# Binder side chains at a loop-rich site on a DUF429 domain-containing protein

This site on a DUF429 domain-containing protein posed a problem of mixed chemistry. Built largely from loops, it set aromatic and aliphatic side chains among charged ones, so a binder had to cover nonpolar surface without stranding polar groups away from water.

Target sequence: MKVIGIDLAGKPKNPTGVYILNKEKRGLVLYTDEEILEVVRRENPDLIAIDAPFQMPKSGWWRDSDLALKKAGFRPLSPKFPGMQPLVRRAERLLKLLKPYRVIEVFPRATEKILGLQKAERANQHIYDAMLCALTGKAYLEGKYRALGKQRIIIPL

Starting minibinder, 76 residues: MPPFSAESPDDMRFFKKLMGFFFDSMDEQGIEELDDKLAENRQEMKDALKAFFPLESERELFLTLARKYFKEVQFQ

Predicted starting complex, target first:
């Protein structure tokens, strides 16, 4: 079982966390889509878990899954917020490029709270968030998850 | 959902993430123009802030924290 977690940045100039969850466990900071794709192809994971909205809401500020997260006590950023729109566009492009890999949308703040985890003071924040994404992906493959709302944001049990 | 609170570590994490997306490259001049930039996109910004912070007191707290955050980054 190999899972890749991705804490995706909205722009290639900003750091993206990537975490490869297998026996050896490895964290990376990457920047470009090509770097991300190279790692994915090299590792050939069973699942990819990404912290990014996979689409814009059809209307209003919130997708159904964003509302489900809010109801569950979390604070997602709206995909329509101007700072979030580059992230959504990047995620949409990456999803096309990542076919035929299985890809799920995750919310690492929920994973952190549910699993009772916290970042070590010296650990890289982007790698840590990517690790939370990967842990959510592992829970998904093990069937120990909830899918929130119509867009199916995955959180662990 | 409880109101946004500066005493909540989860809420402050949300705030810092929002700052990262909204004000990533602002310099000293950009900080001084914060109210003008909010006014420039007035209706869209009001709608966005209401989407994140339903209470007016939450929105006032957000703006206070945003100005403090930019001053600390700039002068440290």
């Amino acid at each position: 079982m190999k899972v890749i977690g991705i804490d995706l940045a909205g722009k290639p100039k900003n750091p993206t966390g990537v975490y490869i969850l297998n026996k050896e466990k490895r964290g990376l900071v990457l920047y470009t889509d090509e770097e991300i794709l190279e790692v994915v192809r090299r590792e050939n994971p069973d699942l990819i878990a990404i912290d990014a909205p996979f689409q814009m809401p059809k209307s209003g500020w919130w997708r159904d899954s964003d509302l489900a997260l809010k109801k569950a006590g979390f604070r997602p950023l709206s995909p329509k917020f101007p700072g979030m729109q580059p992230l959504v566009r990047r995620a949409e492009r990456l999803l096309k490029l990542l076919k035929p890999y299985r890809v799920i949308e995750v919310f690492p703040r929920a994973t952190e709270k549910i699993l009772g985890l916290q970042k070590a003071e010296r650990a890289n924040q982007h790698i840590y968030d990517a690790m939370l994404c990967a842990l959510t992906g592992k829970a998904y493959l093990e069937g120990k998850y909830r899918a929130l709302g119509k867009q199916r944001i995955i959180i662990p049990l | 959902m409880p109101p946004f609170s500066a005493e909540s570590p989860d809420d402050m994490r949300f705030f810092k993430k929002l700052m990262g997306f909204f004000f990533d490259s602002m310099d000293e001049q950009g900080i001084e123009e914060l109210d003008d930039k909010l006014a420039e996109n007035r209706q869209e910004m009001k709608d966005a802030l209401k989407a994140f912070f339903p209470l007016e007191s939450e929105r006032e707290l957000f703006l206070t924290l945003a100005r403090k955050y930019f001053k600390e980054v700039q002068f440290q």

Nothing was assayed; all structures and effects on binding were computed predictions. Each candidate was made from, and compared with, the best design up to that point, called the parent sequence.

## Helices 1 and 2 along the target's central loop

The first candidate changed binder Phe52, in helix 2, to Gln. The starting design could not be placed reliably on the target, so the old ring's contacts were unknown. Predicted binding after the edit was much stronger, and this became the parent sequence.

Gln52 lay against target Trp62, Leu77 and Phe81 and hydrogen-bonded to the backbone of target Pro76 and Ser78. Its amide probably anchored the binder by satisfying loop backbone groups, which a phenyl ring cannot do.

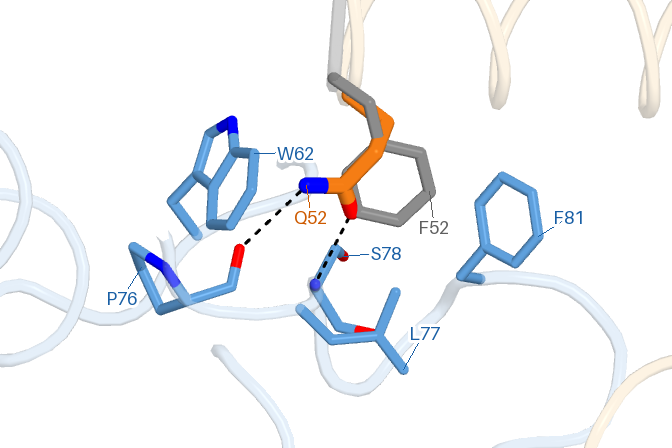
Binder Phe52 to Gln beside target Trp62, Pro76, Leu77, Ser78 and Phe81, with the old side chain gray, the new one orange and target residues blue. In every panel, a dashed line is a polar contact in that particular model; the text counts only contacts that most of the models share.

The next candidate combined Leu18 to Ala in helix 1 with Lys37 to Trp in helix 2. Leu18 had touched target Leu77 and Phe81, while Lys37 had no lasting partner. This form was predicted to grip the target more tightly, and both edits were carried forward.

Ala18 kept the same neighbors, and Trp37 reached target Pro82. Binder Phe62 met target Phe81 in place of binder Ala48 and Leu49, and binder Met45 left Pro82. Relieved crowding or new cover for the proline may have helped, but neither edit was tried alone.

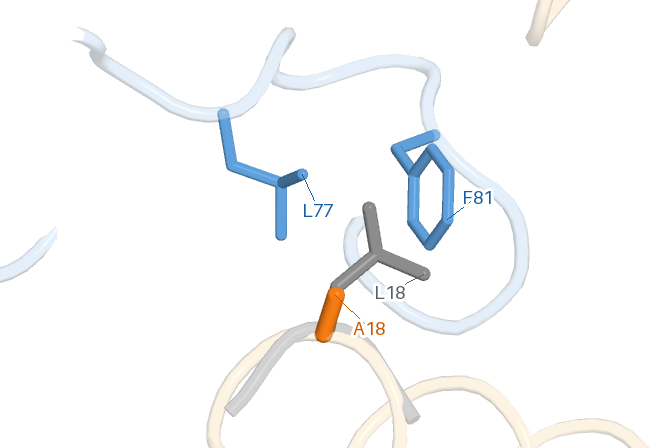
Binder Leu18 to Ala beside target Leu77 and Phe81.

## Around target Arg75 and the lysine loop

Binder Phe14, in helix 1, rested on target Arg75 and Leu77 and was changed to Glu. The candidate showed a large loss in predicted affinity relative to the parent sequence. Glu14 only grazed target Arg75 and Arg109, and binder Phe22, Trp37 and Gln52 lost packing. Nearby positive charge apparently could not compensate for the missing nonpolar surface.

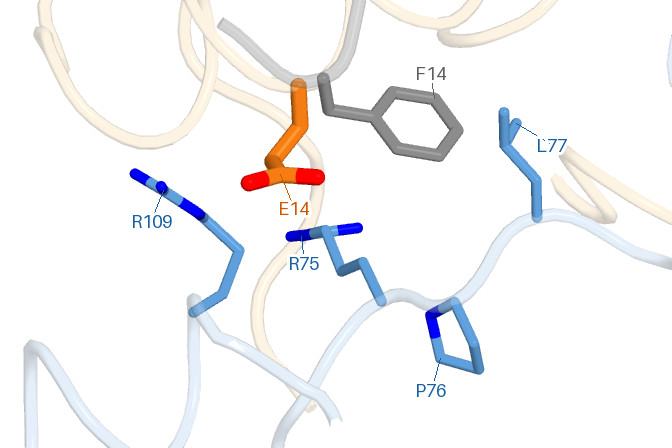
Binder Phe14 to Glu with target Arg75, Pro76, Leu77 and Arg109.

Farther along helix 1, Asp27 to Ala was paired with Glu28 to Asp. The old residues formed salt bridges with target Lys13 and Arg89, respectively. The modelled effect was about neutral, and the parent sequence stood. Ala27 made no steady contact, Asp28 paired with target Lys11, and binder Ala51 gained a backbone hydrogen bond to target Trp62. These salt bridges may have been worth little, or the changes may have offset each other.

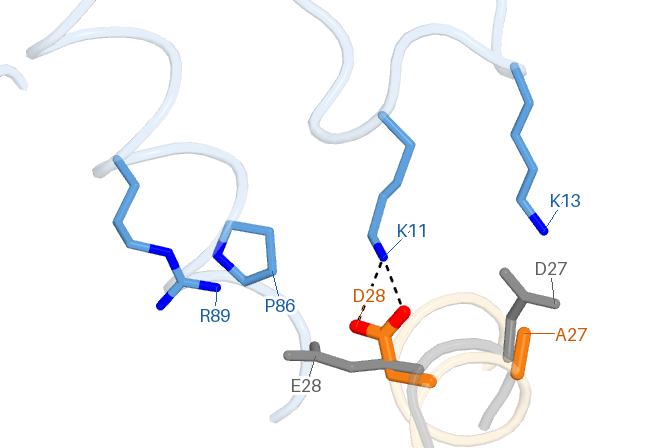
Binder Asp27 to Ala and Glu28 to Asp with target Lys11, Lys13, Pro86 and Arg89.

In helix 3, binder Glu58, which just brushed target Arg75, was shortened to Asp. Computed binding was about the same, and the edit was not kept. Asp58 had no persistent target contact, suggesting that this peripheral position contributed little.

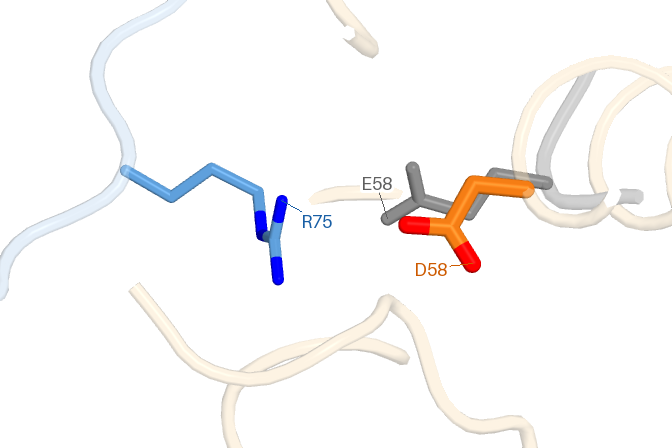
Binder Glu58 to Asp with target Arg75.

Phe14 to Tyr added a hydroxyl to the binder ring that covered target Arg75 and Leu77. This form was predicted to hold the target far less tightly and was set aside. Tyr14 retained both partners and binder Lys17 reached Leu77, but binder Met1, Ala18 and Phe22 lost contact with target Phe74, Leu77 and Phe81, respectively. A polar tip may have been hard to accommodate without shifting the helix.

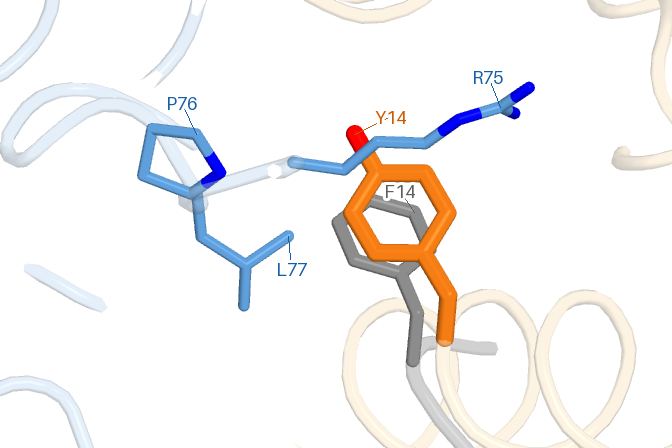
Binder Phe14 to Tyr with target Arg75, Pro76 and Leu77.

Glu28 to Asp was then tried alone, shortening the binder side chain that paired with target Arg89. Expected affinity was on a par with the parent sequence, which stayed in place. Asp28 again bridged to target Lys11, so either basic partner seemed to serve.

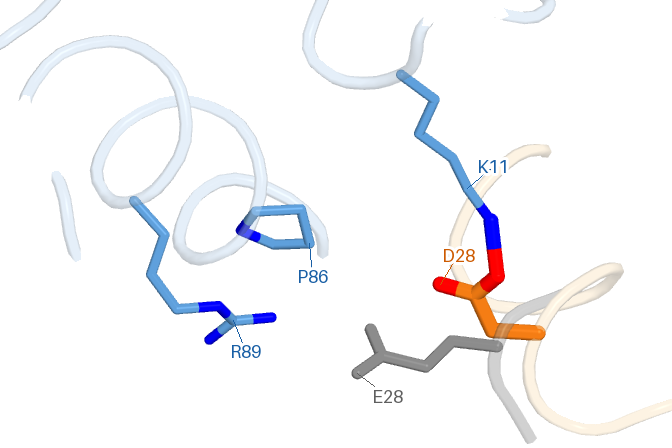
Binder Glu28 to Asp with target Lys11, Pro86 and Arg89.

Phe14 to Met replaced the binder ring over target Arg75 and Leu77 with a flexible nonpolar chain. The edit had essentially no predicted effect and was not adopted. Met14 touched the same residues, while binder Met1, Met45 and Ala48 picked up contacts. Nonpolar bulk appeared to matter more here than aromaticity.

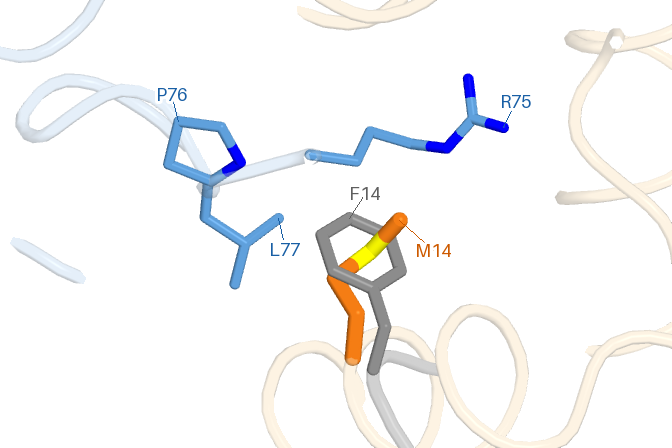
Binder Phe14 to Met with target Arg75, Pro76 and Leu77.

In the binder's N-terminal loop, Pro2, which made a backbone hydrogen bond to target Arg75, became Gln. Predicted binding was weaker, and proline was retained. The hydrogen bond survived, although binder Phe22 left target Phe81. That loss also occurred in neutral candidates, so the contacts did not explain the result. Proline may have helped by stiffening the loop.

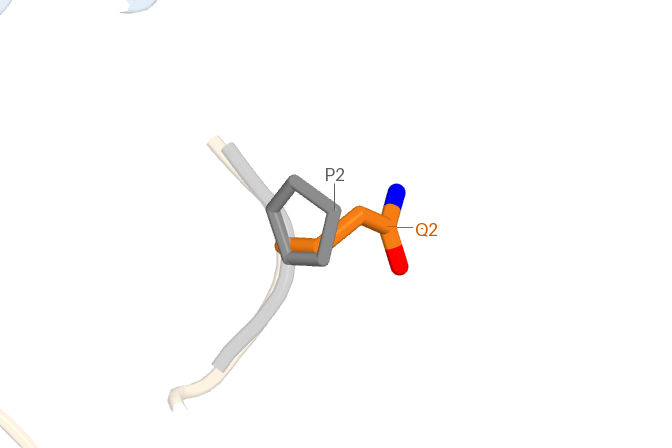
Binder Pro2 to Gln, with no target residue near enough to draw.

## Charged edges and aromatic patches

Binder Arg13, in helix 1, was changed to Tyr. It had formed a salt bridge with target Glu112 while lying against the like-charged target Arg109. The Tyr form was modelled to grip about as tightly and was not carried forward.

Tyr13 contacted target Arg109 and Gln125 and hydrogen-bonded to target Asp129, while binder Lys17 lost its bridge to target Asp51. New contacts and reduced repulsion plausibly balanced the lost ion pairs.

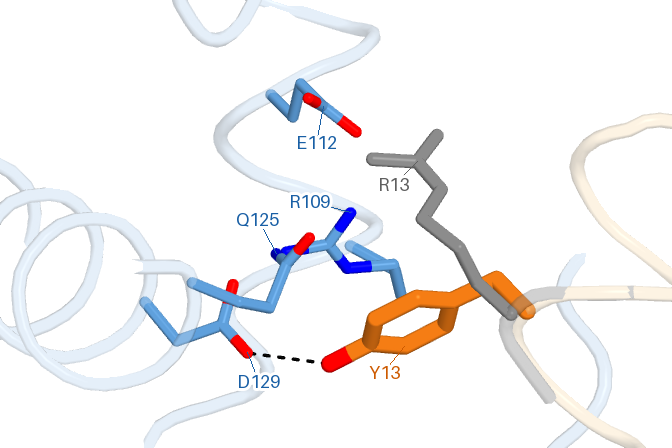
Binder Arg13 to Tyr with target Arg109, Glu112, Gln125 and Asp129.

Another candidate joined Ser25 to Asn in helix 1 with Gln52 to Tyr in helix 2. Ser25 touched target Pro82, and Gln52 sat against target Trp62 and Leu77 while bonding to the backbone of Pro76 and Ser78. Computed affinity fell far below that of the parent sequence, and both edits were dropped.

Asn25 still met Pro82. Tyr52 packed broadly and kept the bond to Ser78, but not the one to Pro76. A ring probably suited this position less well than an amide, consistent with the starting Phe, though a cost from Asn25 could not be excluded.

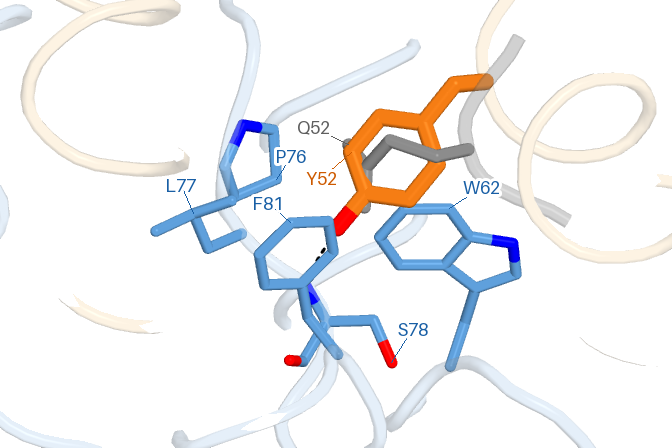
Binder Gln52 to Tyr with target Trp62, Pro76, Leu77, Ser78 and Phe81.

Binder Glu44, in helix 2, skimmed target Trp61 and Pro82 and was changed to Ser. The edit was predicted to be roughly neutral, leaving the parent sequence unchanged. Ser44 kept only a faint contact with Trp61, suggesting that little depended on length or charge here.

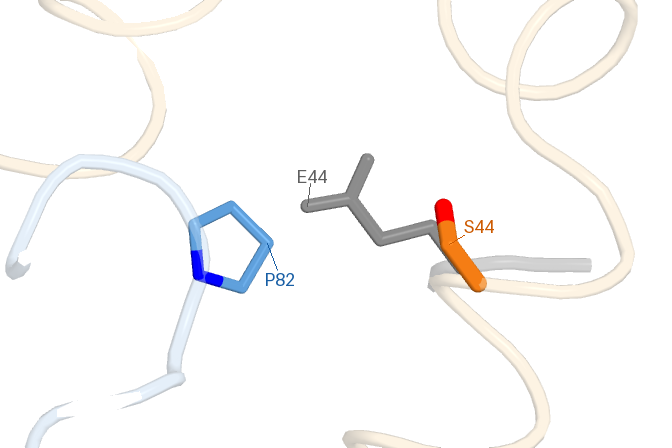
Binder Glu44 to Ser with target Pro82.

Phe14 to Trp enlarged the binder ring facing target Arg75 and Leu77. Modelled binding was about the same, so Phe stayed. Trp14 covered both residues and hydrogen-bonded to the Arg75 backbone. The indole may have been tolerated because it was largely nonpolar and its polar group, unlike the tyrosine hydroxyl, found a partner.

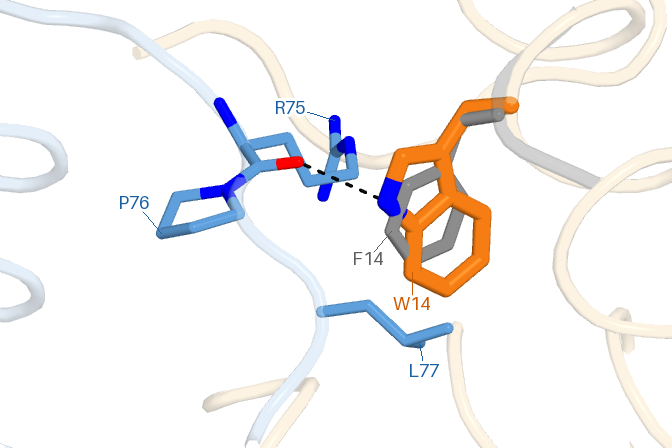
Binder Phe14 to Trp with target Arg75, Pro76 and Leu77.

Binder Asp10, in helix 1, bridged to target Lys113 but also sat near the acidic target Glu112. After its edit to Val, expected affinity roughly matched the parent sequence, which was retained. Val10 made no stable target contact, so an attraction and a repulsion probably disappeared together.

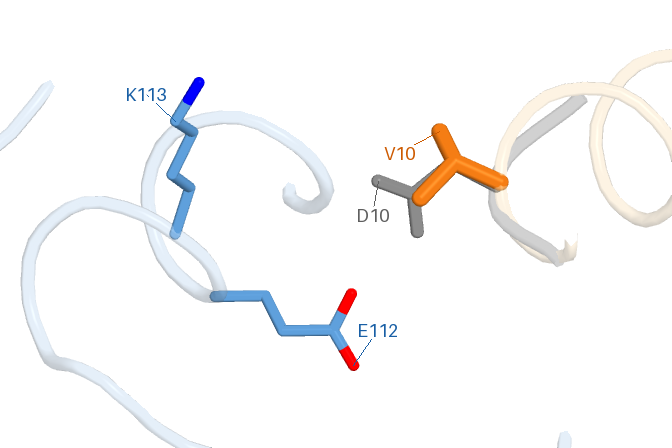
Binder Asp10 to Val with target Glu112 and Lys113.

In the loop after helix 2, binder Phe53, in marginal contact with target Arg75, became Tyr. The predicted effect was unfavorable, and the edit was discarded. Tyr53 lay more fully against Arg75, so the contacts offered no explanation. Partial burial of the hydroxyl was one possible cost.

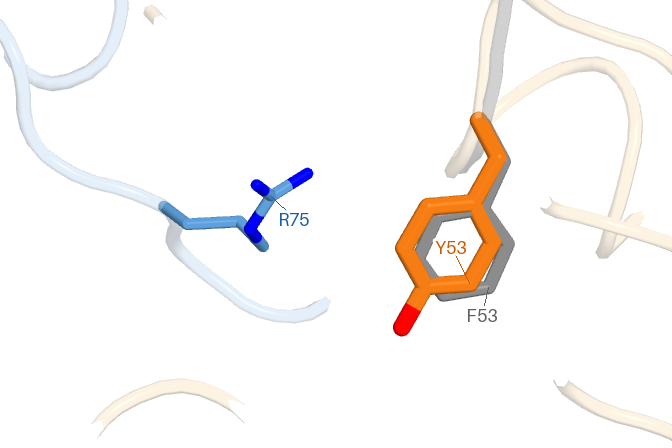
Binder Phe53 to Tyr with target Arg75.

Binder Phe22, in helix 1, lay against target Phe81 and Pro82 and was changed to Ile. This form was predicted to grip more tightly and became the parent sequence. Ile22 kept only Phe81, which binder Ala48 now touched again. The smaller, branched side chain may have let both helices settle around that target ring.

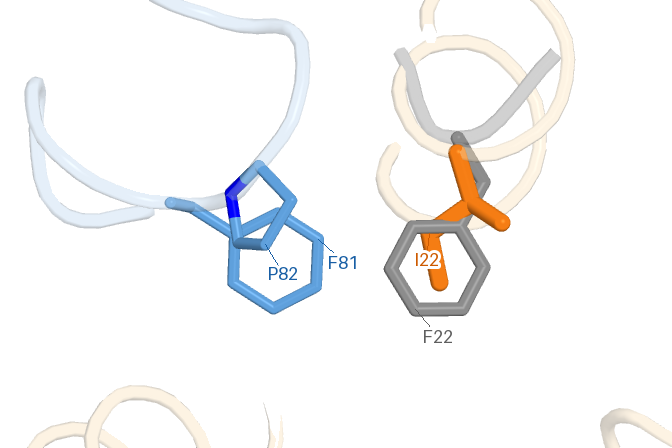
Binder Phe22 to Ile with target Phe81 and Pro82.

## The whole interface

The best design carried Leu18 to Ala, Phe22 to Ile, Lys37 to Trp and Phe52 to Gln. Its interface was modelled with confidence, and its predicted binding was far stronger than that of the start.

Final sequence: MPPFSAESPDDMRFFKKAMGFIFDSMDEQGIEELDDWLAENRQEMKDALKAQFPLESERELFLTLARKYFKEVQFQ

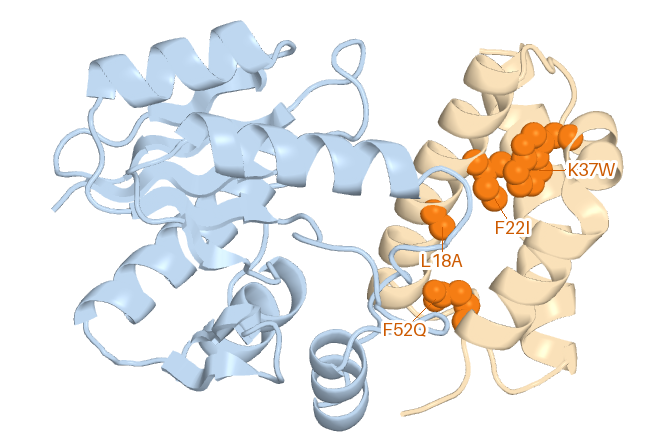
The final complex, with the target pale blue, the binder pale orange and side chains that differ from the start as orange spheres.

The predictions favored a binder centered on the target loop from Arg75 to Pro82. At binder position 52, they favored Gln, whose amide bonded to that loop's backbone. At position 14, they favored a large, mostly nonpolar side chain over target Arg75 and Leu77, with Phe, Met and Trp about equal. Around target Phe81 and Pro82, they preferred binder Ile22 and, as a pair, Ala18 and Trp37. Binder Phe21 also covered nonpolar target surface but was never varied.

The charged binder positions 10, 13, 27, 28, 44 and 58 tolerated the replacements tried, with no clear predicted gain. The predictions argued against Glu or Tyr at 14, Gln in place of Pro2, Tyr at 53 and, probably, an aromatic ring at 52.